# Recognition of a Lactobacillus dehydratase by a helical minibinder

The starting design, a 69-residue minibinder, presented its second and third helices to 3-hydroxyacyl-ACP dehydratase from Lactobacillus.

Target sequence: MELNSVQIQAITDYDTPLSFLDKVIQLDETQIQAIANITMGEGFFQGHFPGNPVMPGVLTIQSMVQAAEVYCHEQGIPVPTLSQLKKARFKKMITPGNQLKIILKQTNLEKNKIEFSGEALVNDEIACSANLSFLLND

Starting binder sequence: MSKLVMEFKKALKEIMKKYKDPDEVFVKAFKKFRKFIKNGGADEEEAKEMLNELLKFLEKMIEKEEEKQ

On helix 2, F26 and F30 lay against the target helix bearing V58 and I61, while V27 covered the target strand L82–L85. R34 hydrogen-bonded to target Q62 and formed a salt bridge with target E69, and F33 and I37 met the target's P17–L18 loop. From helix 3, A47, L51 and L55 added nonpolar contacts.

All structures and changes in binding described here were computed, not measured. Each candidate carried substitutions in the binder, made on the running best.

## 1. Candidate K48T

K48T was classified as neutral for predicted affinity and was not retained. The helix 3 lysine had only grazed target F44, and threonine made no lasting contact, suggesting a peripheral position.

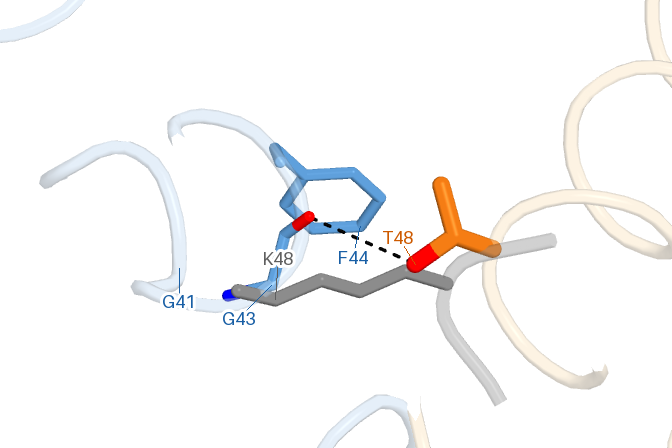
K48T near target G41, G43 and F44, with the old side chain gray, the new one orange and target residues blue. Here and below, any dashes link polar atoms that lie close in one sampled model; only those that persist from model to model count as bonds in the text.

## 2. Candidate F26W, R34F, L51V

Together, F26W, R34F and L51V reduced predicted engagement relative to the running best. No reliable pose emerged. The set enlarged the ring beside target I61 and L85, removed arginine's polar pairing and shortened the side chain at target L59; any of these could have mattered.

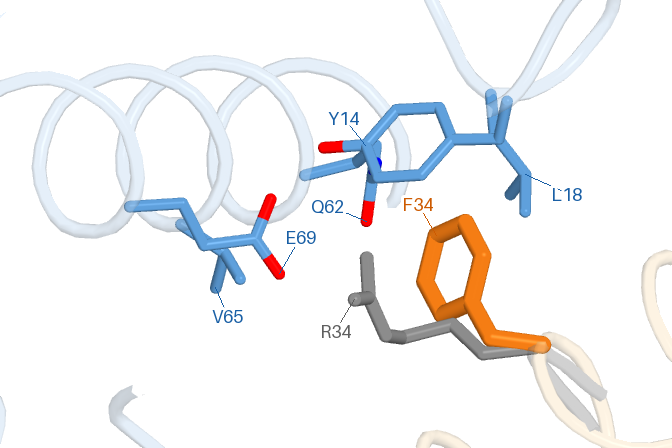
R34F laid onto the earlier design's pose, near target L18, Q62 and E69.

## 3. Candidate D23E, R34V, L58T

Introduced together, D23E, R34V and L58T were a neutral change for predicted binding and were set aside. V34 gave up the bonds to target Q62 and E69 and touched target L18, while T58 lost a marginal contact. The longer E23 formed a salt bridge with target K86, possibly offsetting the one lost.

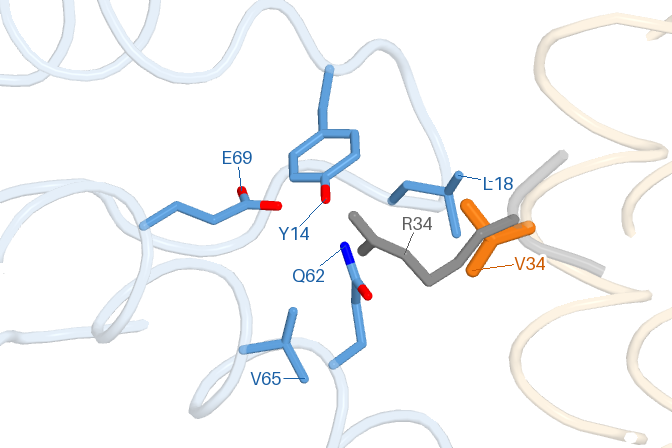
R34V near target L18, Q62 and E69.

## 4. Candidate V27A, F30V, A47S

The binder bearing V27A, F30V and A47S was predicted to underperform the running best. Its placement was uncertain. Trimming the side chains facing the target's strand and helix, while putting a hydroxyl beside target P17, may have left too little nonpolar contact.

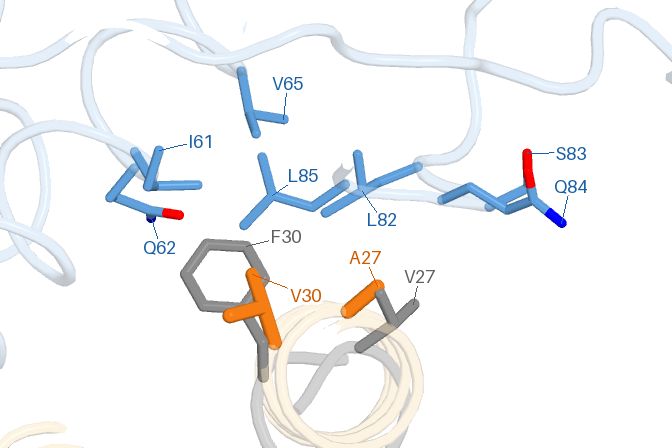
V27A and F30V near target I61, V65 and L82–L85.

## 5. Candidate R34L

R34L was classified as affinity-reducing in the prediction. No dependable pose was found. Leucine cannot reproduce arginine's bonds to target Q62 and E69, a plausible cost; the valine tolerated earlier had come with a new salt bridge elsewhere.

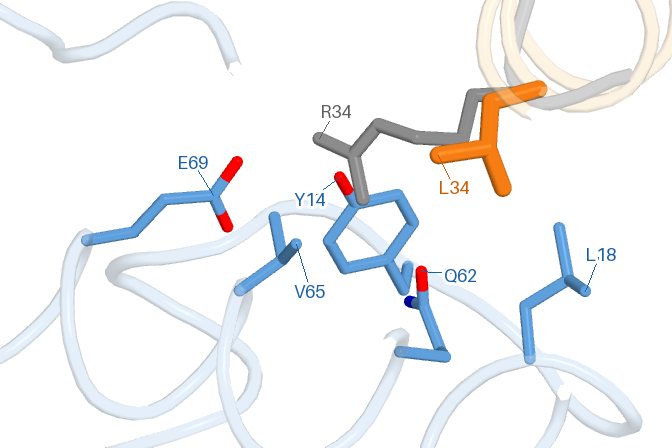
R34L near target L18, Q62 and E69.

## 6. Candidate F33L, A47W, K48T

With F33L, A47W and K48T, predicted engagement was comparable to the running best, which stayed in place. The pose was doubtful, however, so this was weak evidence that target L18 accepted a smaller neighbour or target P17 a much larger one.

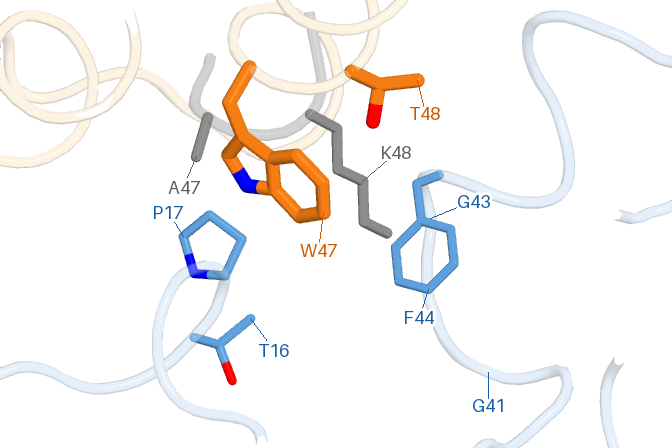
A47W and K48T near target T16, P17 and F44.

## 7. Candidate F30L

Introduced alone, F30L was a large improvement for predicted binding and became the running best. Phenylalanine had touched target V58, I61, Q62, V65 and L82; leucine kept only V58. Elsewhere, binder K31 gained a hydrogen bond to the backbone of target L82, F33 reached target P17 and K38 reached target L18. The smaller side chain may have let helix 2 seat better along its length.

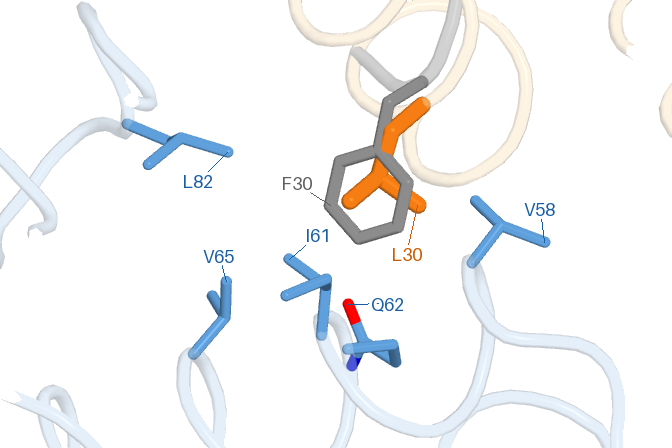
F30L near target V58, I61, Q62, V65 and L82.

## 8. Candidate K48D

The binder bearing K48D was predicted to fall far short of the running best. Only a glancing contact with target G43 disappeared, which hardly explained the result. Since threonine had been tolerated, aspartate's negative charge may have been responsible.

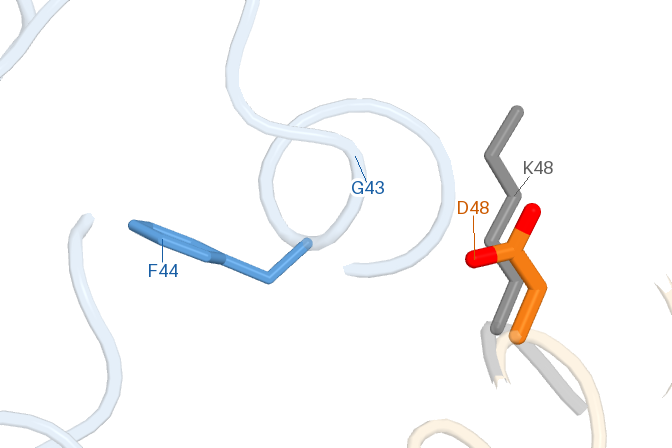
K48D near target G43 and F44.

## 9. Candidate V27L, I37V, E44M

V27L, I37V and E44M were jointly classified as lowering predicted affinity. L27 stayed on the target strand but lost L85, and the shorter V37 no longer reached target P17. M44 gained target T16, apparently too little compensation, though no substitution was isolated.

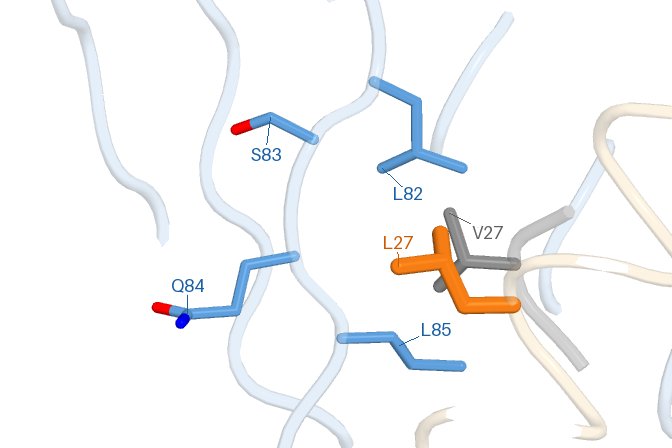
V27L near target L82–L85.

## 10. Candidate V27Q, K31Y, L58V

V27Q, K31Y and L58V sharply reduced predicted engagement. Y31 rested against target T81, forfeiting lysine's hydrogen bond to the target L82 backbone, but Q27 supplied one instead. Binder position 58 still touched target V58. These contacts did not readily account for so large a loss.

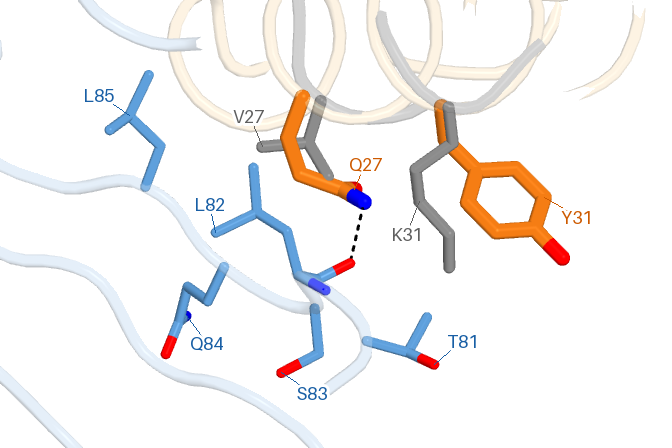
V27Q and K31Y near target T81–L85.

## 11. Candidate D23G, R34A, L58F

D23G, R34A and L58F were a major setback for predicted binding. The complex could not be modelled reliably. Alanine removed the bonds to target Q62 and E69, glycine may have loosened helix 2, and phenylalanine may have crowded target V58.

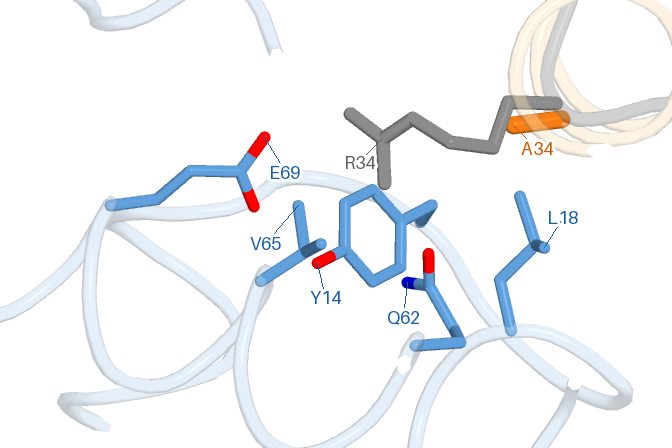
R34A laid onto the earlier design's pose, near target L18, Q62 and E69.

## 12. Candidate P22Y

The binder bearing P22Y was predicted to perform like the running best and was not kept. Neither side chain made steady target contact from this helix 2 position, although nearby F26 gained contact with target F90.

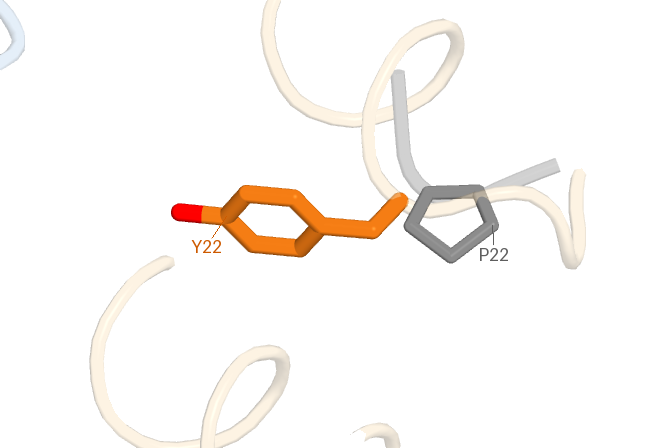
P22Y, with no target residue close enough to be drawn.

## 13. Candidate L51M

L51M was classified as neutral for predicted affinity, so leucine remained. Methionine kept target L59 and traded target F44 for P17, apparently an even exchange of nonpolar contacts.

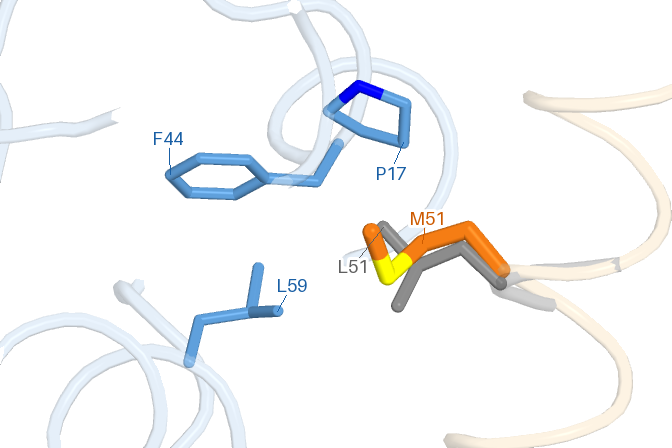
L51M near target P17, F44 and L59.

## 14. Candidate R34T, L51W, N52H

With R34T, L51W and N52H, predicted engagement fell steeply. W51 spread over target F20, F44, M55, V58 and L59, and H52 hydrogen-bonded to the target G43 backbone. But T34 lost arginine's polar partners, and the binder shifted, giving up the L30, K31 and F33 contacts with target V58, L82 and P17, respectively. Tryptophan's bulk may have displaced helix 2.

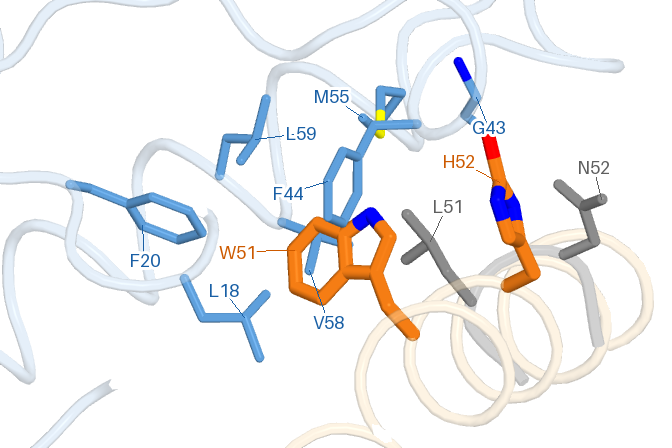
L51W and N52H near target F20, G43, F44, M55 and L59.

## 15. Candidate F26L, K38R, L58N

F26L, K38R and L58N greatly improved predicted binding, and all were carried forward. L26 exchanged target I61 for F90, while R38 kept lysine's contacts with target Y14 and L18. N58 lay against target P56 and hydrogen-bonded to the target G57 backbone, which leucine's side chain cannot do. Binder D23 also gained a bond to the target K87 backbone. These polar anchors may have helped, but credit could not be divided.

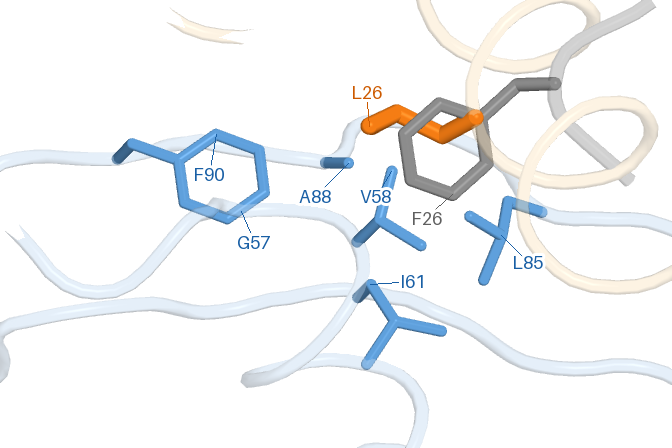
F26L near target V58, I61, L85 and F90.

## 16. Candidate K31E, F33Q, I37T

The binder bearing K31E, F33Q and I37T was predicted to underperform the running best by a wide margin. E31 lost the bond to the target L82 backbone. Q33 traded target P17, L18 and L59 for a hydrogen bond to target Q62, and T37 retained only L18. The pose moved and D23 lost its backbone bonds. Polar side chains probably suited this hydrophobic patch poorly.

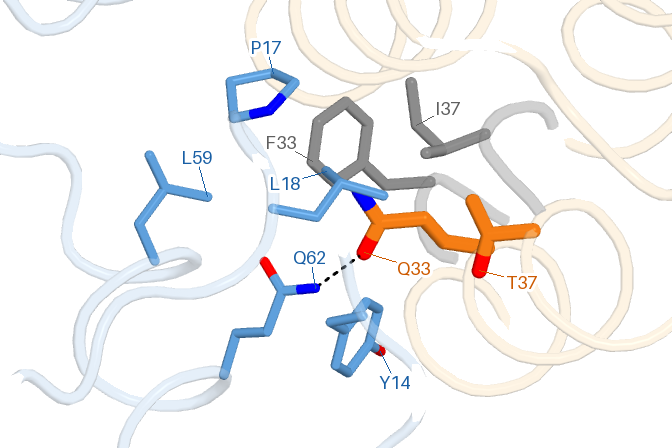
F33Q and I37T near target P17, L18, L59 and Q62.

## 17. Candidate L26Y, V27L, L55D

L26Y, V27L and L55D were classified together as enhancing predicted affinity and were retained. Y26 covered target G57, V58 and F90, and L27 lay along target L82–Q84. D55 lost leucine's contact with target F49 and only brushed target V54 and P56, while binder F57 gained target V58. V27L had also appeared in a losing set, so its own contribution remained unresolved.

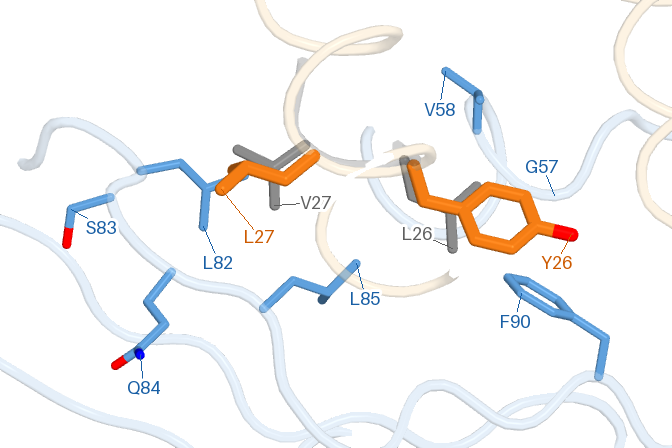
L26Y and V27L near target G57, V58, L82–L85 and F90.

## The resulting design

The last candidate was the best overall, with a confidently modelled interface and predicted binding far better than the start. It carried F26Y, V27L, F30L, K38R, L55D and L58N.

Final binder sequence: MSKLVMEFKKALKEIMKKYKDPDEVYLKALKKFRKFIRNGGADEEEAKEMLNELDKFNEKMIEKEEEKQ

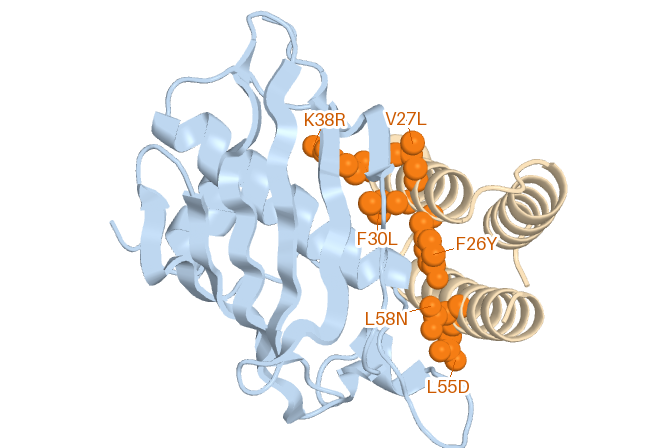
The whole final complex, with the target pale blue, the binder pale orange and side chains that differ from the start as orange spheres.

## What this target asks of a binder

The predictions favored a nonpolar face on helix 2. Leucine rather than phenylalanine at 30, against target V58, I61 and Q62, was the clearest preference. It was flanked by tyrosine or leucine at 26, facing target F90, and valine or leucine at 27, on the target strand. Binder F33, I37 and L51 covered the target's P17–L18 loop, with methionine also tolerated at 51.

Around this core, the favored design placed polar anchors: D23 to the target K87 and A88 backbone, K31 to the target L82 backbone, R34 to target Q62 and E69, and N58 to the target G57 backbone.

The predictions disfavored aspartate at 48 and replacing R34 without compensation. On the weaker evidence of combined substitutions, they also argued against polar residues at 33 and 37, shrinking 27 and 30 together, and tryptophan at 26 or 51.